Side-chain swaps in an antibody Fv against polyhydroxyalkanoic acid synthase

The starting design is an antibody Fv that sits against a largely hydrophobic patch of a bacterial polyhydroxyalkanoic acid synthase, with its heavy-chain loops making most of the contacts. The structures and binding outcomes described here are predictions, with no affinity measurements behind them.

Target sequence: MPAISIKRRHKLDHKKAKAAAEKIARDLNKRFDLAYKWEGDHIAFERPGLSGSMHVGKTDVRLDVELSFLLFALKGPIEQQINKELDALFGKA

Starting design: VH: QVQLVQSGAEVKKPGSSVKVSCKASGGNFKNFLFHWVRQAPGQGLEWMGIIFPLFNVAYYNQRFKGRVTITADESTSTAYMELSSLRSEDTAVYYCARTDVADDGNKGLEVWGQGTLVTVSS VL: DIVMTQTPLSLSVTPGQPASISCRSSQSLVHSQGNTLLHWYLQKPGQSPQLLIYEVSKRASGVPDRFSGSGSGTDFTLKISRVEAEDVGVYYCMQNVDAPGTFGQGTKLEIK

This is the structural model for those sequences.
Amino acid sequence: MPAISIKRRHKLDHKKAKAAAEKIARDLNKRFDLAYKWEGDHIAFERPGLSGSMHVGKTDVRLDVELSFLLFALKGPIEQQINKELDALFGKA
Amino acid sequence: QVQLVQSGAEVKKPGSSVKVSCKASGGNFKNFLFHWVRQAPGQGLEWMGIIFPLFNVAYYNQRFKGRVTITADESTSTAYMELSSLRSEDTAVYYCARTDVADDGNKGLEVWGQGTLVTVSS
Amino acid sequence: DIVMTQTPLSLSVTPGQPASISCRSSQSLVHSQGNTLLHWYLQKPGQSPQLLIYEVSKRASGVPDRFSGSGSGTDFTLKISRVEAEDVGVYYCMQNVDAPGTFGQGTKLEIK
């Protein structure tokens, strides 16, 4: 089970949803040094201590984040920050 | 050369606040977690909290409930710990220490600062 | 919080003789990945703590092989095969398997 699992519905067409997800991925890469790679409709993220996957569906976006053992104490605050980023581009849940 | 250099000793009155700095050199600041640990005179080590500067998120030992604030400034590679509503019991040496995120804590608190004595007296 | 209990709290040793320090935890220190996150620190007089042993038995860089650690689950031991004058200080066991991280009370080692 991933440490953090978030689902956010959206009303964008699929092409626009993937474009928005790409903007998130580029922003995360710039701000947090998260390498990313598209694999079909998924973006895989990675850096030391943190990895994740964002699936861009036709009506939703699903984000799963794996945290290193040490970061589990910070799970709550990290999840809140991720939700804030998702709210900015996909709207609130 | 990896180093954590802390700010100098402080003398404070009860009820005031203190903010201790911890400047890191060596390695990428965003790849580490910074812990704060204190040691009262003649006593053992007490873990106070931790910050992950990359996400600017912190976790605090509940024993300090609401009195501790831990922050970080990436541009200066410096972590900070602020303790408010000081009491005489808060007289201690305050240490910063770091953990490499990639090691997932397997090596514990590997690098320590030199410590900062905070004396709280009326 | 995981409680770490050290024995003895004070130890006086003739140079060249062995020393042994015990640490017991209130819960298992085995992480879900199989590692046991029990570490030992030495605080020499007037100095910051320094990492001595990590993951029960692994020596930190620069630590002499006269230091060894052992144990499993909740019971751990630090041994010094031949105590030297430079080994004087306070020894702490520490766990970081769960937050908050916690330390034992310390064991003060002195030379007789």

Binder residues carry the prefix H: (heavy chain) or L: (light chain), and unprefixed residues belong to the target. Numbering runs sequentially along each chain.

In CDR-H2, H:Phe52 rests on Leu71 and Leu74, H:Leu54 on Phe32 and Arg47, and H:Phe55 on Leu50 and Ile78. CDR-H1 places H:Leu33 against Leu70 and Leu71, while H:Lys30 and H:Asn31 supply hydrogen bonds. CDR-H3 reaches Gly49 and the stretch from Ser68 to Leu70, and the light chain gathers around Phe69.

The first variant combines H:p.Lys30Ala with H:p.Phe52Asn, and its predicted binding is much weaker. The original lysine hydrogen-bonds to the Arg31 backbone, and the phenylalanine covers two leucines that a polar asparagine should suit poorly. The variant cannot be placed reliably on the target, however, and the damage could come from either swap.

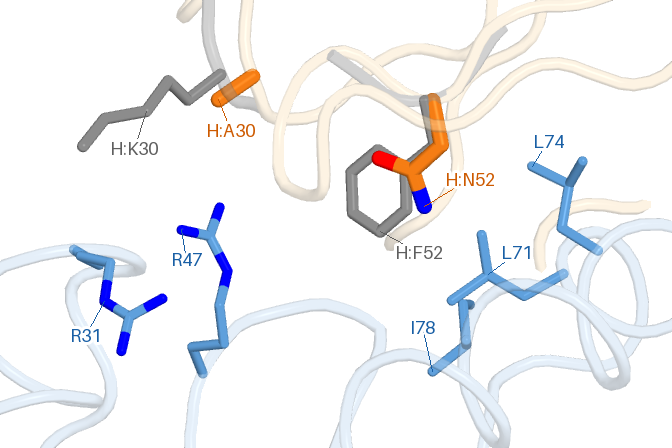
H:p.Lys30Ala and H:p.Phe52Asn are shown with Arg31, Leu71 and Leu74, with old side chains in gray, new ones in orange and target residues in blue. These views use one predicted model apiece and draw its polar contacts as dashes; the text goes by what most predictions agree on, which may be fewer bonds.

Pairing H:p.Phe52Ile with H:p.Ala58Leu leaves predicted binding about the same. Isoleucine keeps the contacts with Leu71 and Leu74, suggesting that a nonaromatic hydrophobic side chain can serve here. H:Ala58 only grazes Leu74 and Pro77, and the leucine replacing it finds no lasting partner. The starting design is retained.

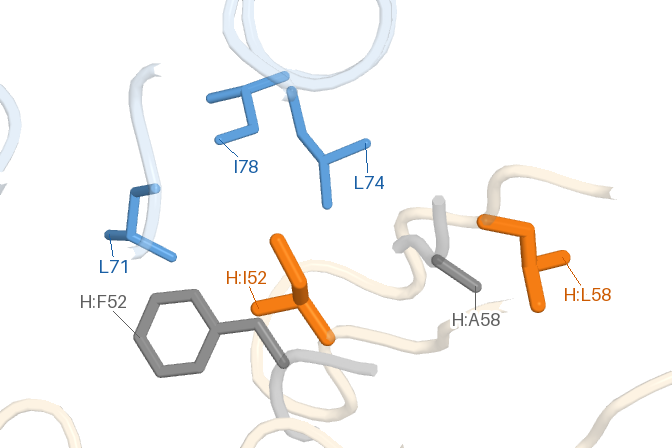
H:p.Phe52Ile and H:p.Ala58Leu are shown with Leu71, Leu74 and Ile78.

With H:p.Phe55Met and L:p.Leu37Asn, predicted binding is much stronger. Where phenylalanine touches Leu50 and Ile78, methionine bridges Phe32 and Ile78, and its flexible chain may fit this hydrophobic space better than a rigid ring. Nearby, H:Val57 also reaches Ile78. L:Asn37 makes less contact with Phe69 than leucine does, although the effects of the two swaps cannot be separated. Both are carried forward in the best design so far.

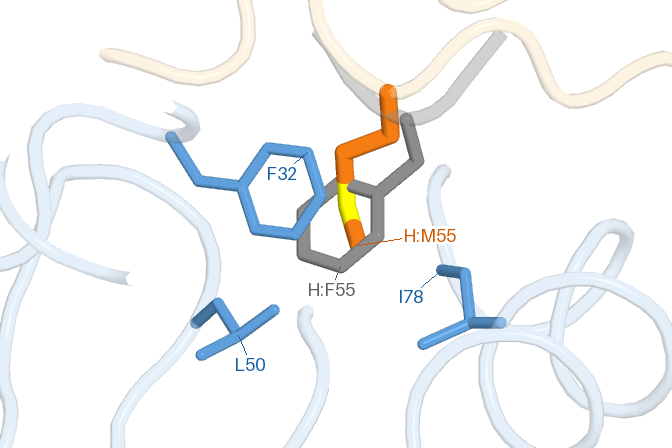
H:p.Phe55Met is shown with Phe32, Leu50 and Ile78.

Combining H:p.Met55Phe with H:p.Ala102Tyr makes predicted binding much weaker. The restored ring touches Phe32 and Leu50 but misses Ile78, while tyrosine adds bulk at Pro48, which alanine already contacts. The hydrogen bond from the H:Lys30 backbone to Arg47 also disappears. This fits a preference for methionine, though the tyrosine may share the blame. Neither swap is kept.

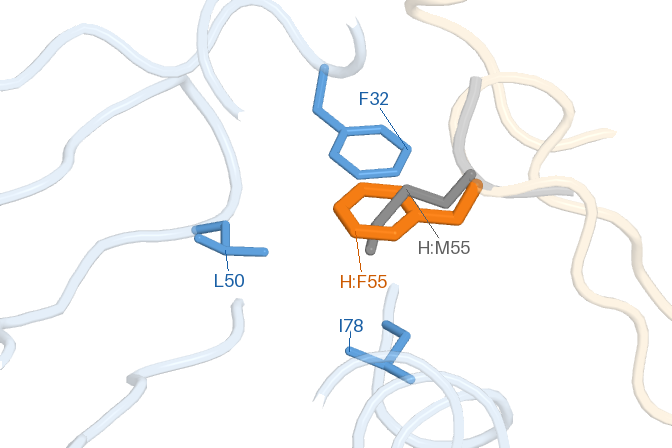
H:p.Met55Phe is shown with Phe32, Leu50 and Ile78.

The single swap L:p.His31Asp gives stronger predicted binding. Both side chains lie against Phe69, so the local contact does not explain the gain. It may come from small adjustments elsewhere, as H:Ile50 now meets Leu74, H:Asn106 meets Leu70 and L:Ala99 meets Ala73. The aspartate joins the best design so far.

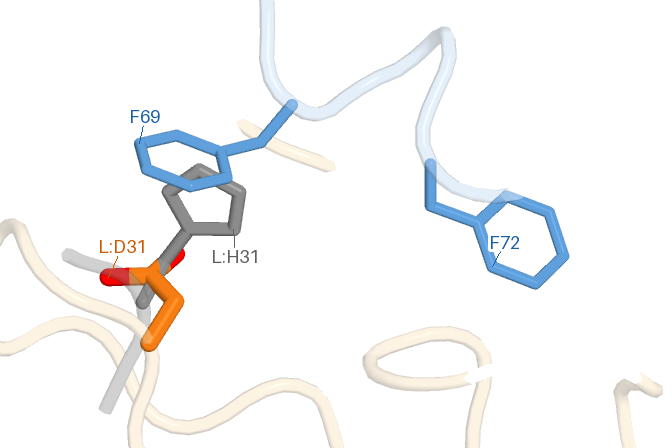
L:p.His31Asp is shown with Phe69 and Phe72.

Predicted binding becomes much weaker with H:p.Met55Tyr. Methionine lies between Phe32 and Ile78, where tyrosine would have to fit both a rigid ring and a hydroxyl that is costly to bury without a partner. That explanation is tentative because the variant has no dependable modelled pose, but this lone swap shows that the position matters. Methionine stays.

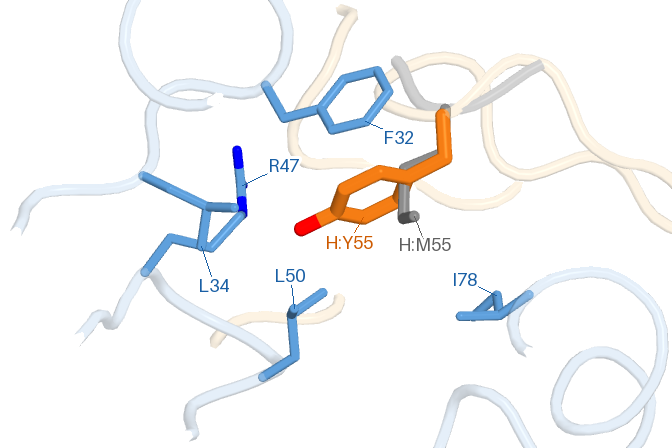
H:p.Met55Tyr is laid onto the earlier design's pose, with Phe32, Leu50 and Ile78.

A variant carrying H:p.Phe52Gly and H:p.Tyr59His is predicted to bind more weakly. Glycine gives up the packing against Leu71 and only brushes Leu74, whereas histidine preserves tyrosine's contact with Ala73. H:Met55 and H:Val57 both lose Ile78. Removing the ring may loosen CDR-H2, though a cost from histidine cannot be excluded, and the pair is dropped.

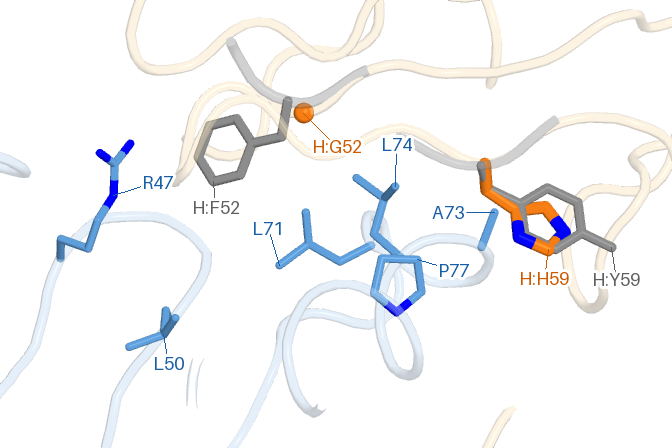
H:p.Phe52Gly and H:p.Tyr59His are shown with Leu71, Ala73 and Leu74.

In CDR-L3, L:p.Pro100Tyr weakens predicted binding. Neither residue makes lasting contact with the target, yet H:Leu33 loses Leu71, H:Ile50 loses Leu74 and H:Val101 loses Gly49. Proline restricts the backbone and may hold this loop in a shape that supports the heavy chain. It is retained.

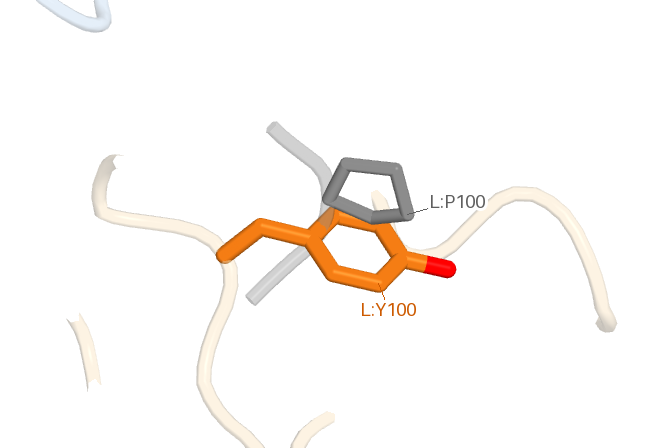
L:p.Pro100Tyr is shown with no target residue near enough to draw.

After H:p.Leu33Ala, predicted binding is much weaker. Leucine spans Leu70 and Leu71, while the short alanine holds neither. The binder shifts, gaining some contacts but losing those of H:Ile50 with Leu74 and of H:Val57 with Pro77 and Ile78. The leucine appears to anchor the whole arrangement, and it stays.

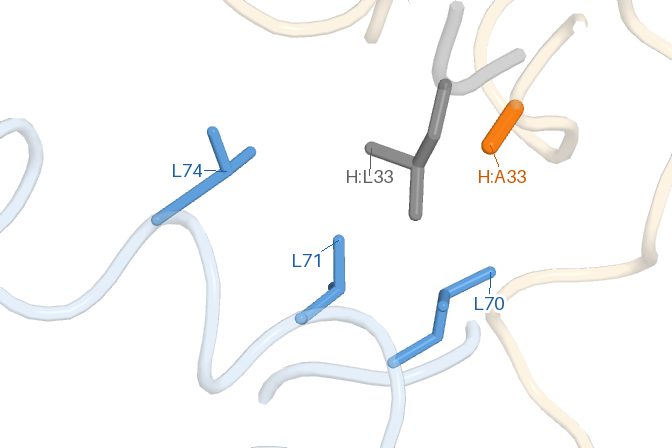
H:p.Leu33Ala is shown with Leu70, Leu71 and Leu74.

The H:p.Leu54Tyr variant has weaker predicted binding. Tyrosine keeps leucine's contact with Phe32, hydrogen-bonds to that residue's backbone and reaches Arg47, but H:Met55 loses Phe32. The larger side chain may gain its contacts at the expense of a more valuable one next door. The swap is set aside.

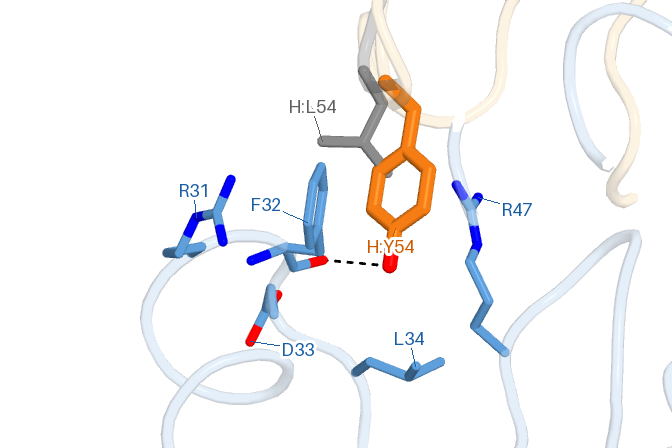
H:p.Leu54Tyr is shown with Phe32, Asp33 and Arg47.

Together, H:p.Met55Ser and L:p.Ala99Val yield much weaker predicted binding. Serine still touches Phe32 but no longer reaches Ile78, while valine contacts Ala73 just as alanine does. Losing the long hydrophobic bridge is a plausible cause, although valine's added bulk is not tested separately. Neither swap goes forward.

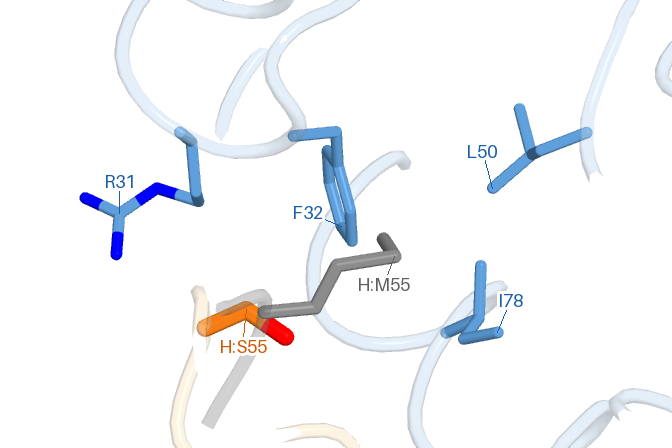
H:p.Met55Ser is shown with Phe32, Leu50 and Ile78.

Predicted binding is stronger with L:p.Gly101Tyr. Glycine makes only glancing contact with Phe72, and tyrosine does little more with Leu70 and Ala73. The ring might fill space or steady neighboring loops, but the contacts leave the gain unexplained. This variant becomes the best design so far.

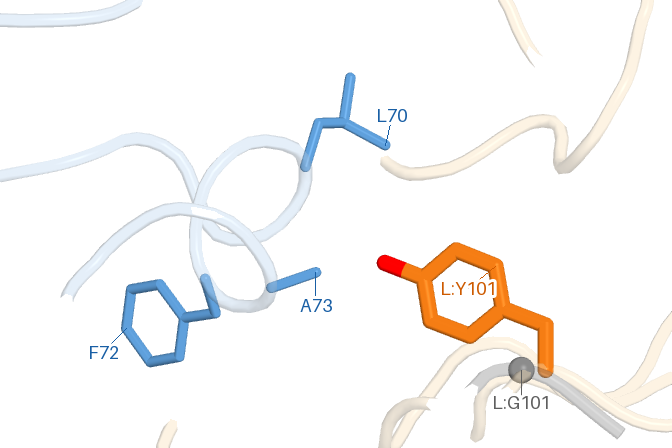
L:p.Gly101Tyr is shown with Leu70, Phe72 and Ala73.

Introducing H:p.Asn31Asp with H:p.Phe52Leu weakens predicted binding. Aspartate turns the hydrogen bond with Arg47 into a salt bridge and touches Pro48, and leucine keeps the Leu71 contact, so no obvious loss accounts for the result. Stripping water from the new charge may cost more than the bridge returns, or leucine may fit less snugly than the ring. The pair is discarded.

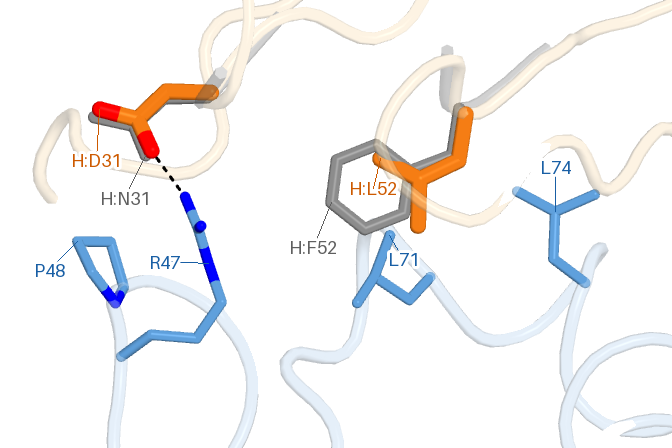
H:p.Asn31Asp and H:p.Phe52Leu are shown with Arg47, Pro48, Leu71 and Leu74.

For H:p.Val57Asp with H:p.Ala102Met, predicted binding is much weaker. Valine covers Leu74, Pro77 and Ile78. Aspartate loses Leu74 and puts a charge against the other two, which is probably unfavorable on so nonpolar a surface. Methionine keeps alanine's Pro48 contact, but the H:Lys30 backbone loses its bond to Arg47, as it does in the other variant that enlarges H:Ala102. Either swap could contribute, and neither is kept.

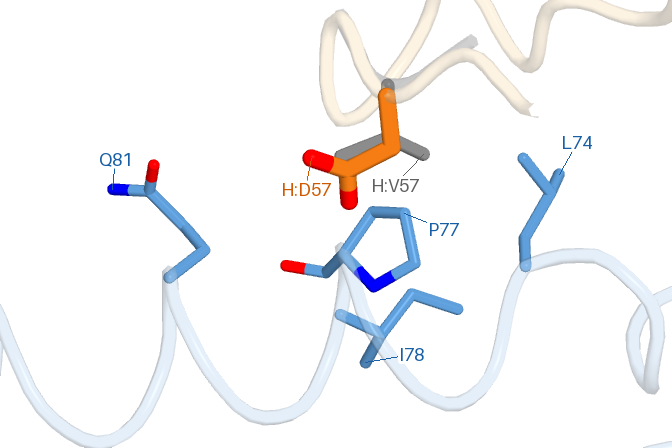
H:p.Val57Asp is shown with Leu74, Pro77 and Ile78.

With L:p.Asn37Phe, predicted binding is essentially unchanged. Asparagine rests against Phe69 in the best design so far, and phenylalanine does likewise, but L:Val97 loses its contact there. The ring may simply trade one interaction for another, and asparagine remains.

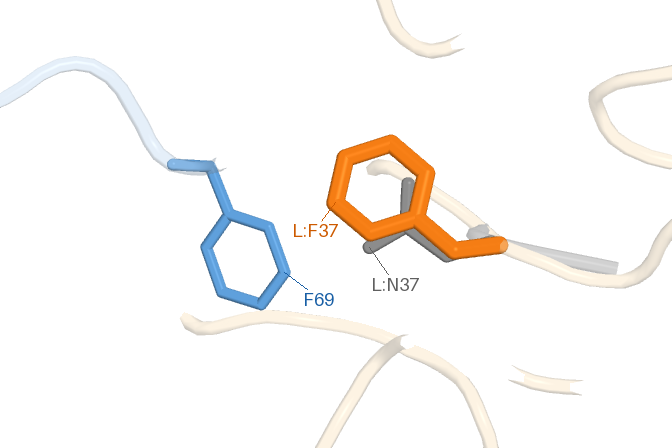
L:p.Asn37Phe is shown with Phe69.

The best design overall carries H:p.Phe55Met, L:p.His31Asp, L:p.Leu37Asn and L:p.Gly101Tyr. Its interface is modelled with confidence, and its predicted binding is much stronger than that of the starting design.

Final design: VH: QVQLVQSGAEVKKPGSSVKVSCKASGGNFKNFLFHWVRQAPGQGLEWMGIIFPLMNVAYYNQRFKGRVTITADESTSTAYMELSSLRSEDTAVYYCARTDVADDGNKGLEVWGQGTLVTVSS VL: DIVMTQTPLSLSVTPGQPASISCRSSQSLVDSQGNTNLHWYLQKPGQSPQLLIYEVSKRASGVPDRFSGSGSGTDFTLKISRVEAEDVGVYYCMQNVDAPYTFGQGTKLEIK

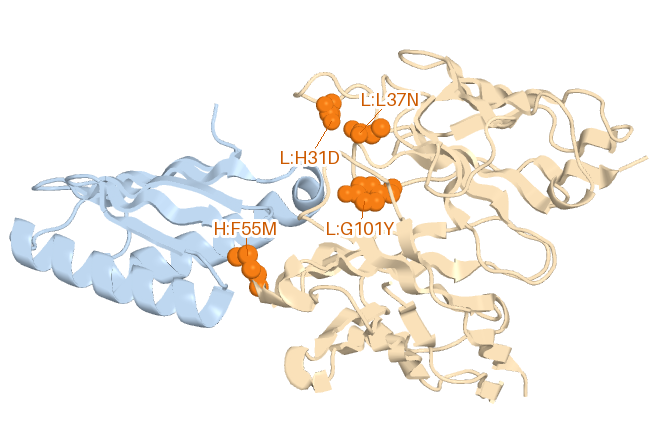
The whole final complex is shown with the target in pale blue, the binder in pale orange and the side chains that differ from the start as orange spheres.

Against this target, the predictions favor well-fitted hydrophobic side chains over the helical surface formed by Leu70, Leu71, Leu74 and Ile78. The clearest preferences are leucine at H:33 and flexible methionine at H:55, bridging Phe32 and Ile78, with leucine preferred to tyrosine beside it at H:54. Paired swaps suggest, less firmly, a substantial hydrophobic residue such as phenylalanine or isoleucine at H:52, nonpolar valine at H:57, small alanine at H:102 and neutral asparagine at H:31 facing Arg47.

In the light chain, the predictions favor aspartate at L:31 beside Phe69, and proline at L:100 and tyrosine at L:101 despite their scant reach to the target, while L:37 accepts asparagine or phenylalanine. They argue against shrinking the hydrophobic anchors, placing a ring or a short polar residue at H:55, putting charge on the nonpolar helix face, and adding bulk that displaces a neighbor from the hydrophobic core of the interface.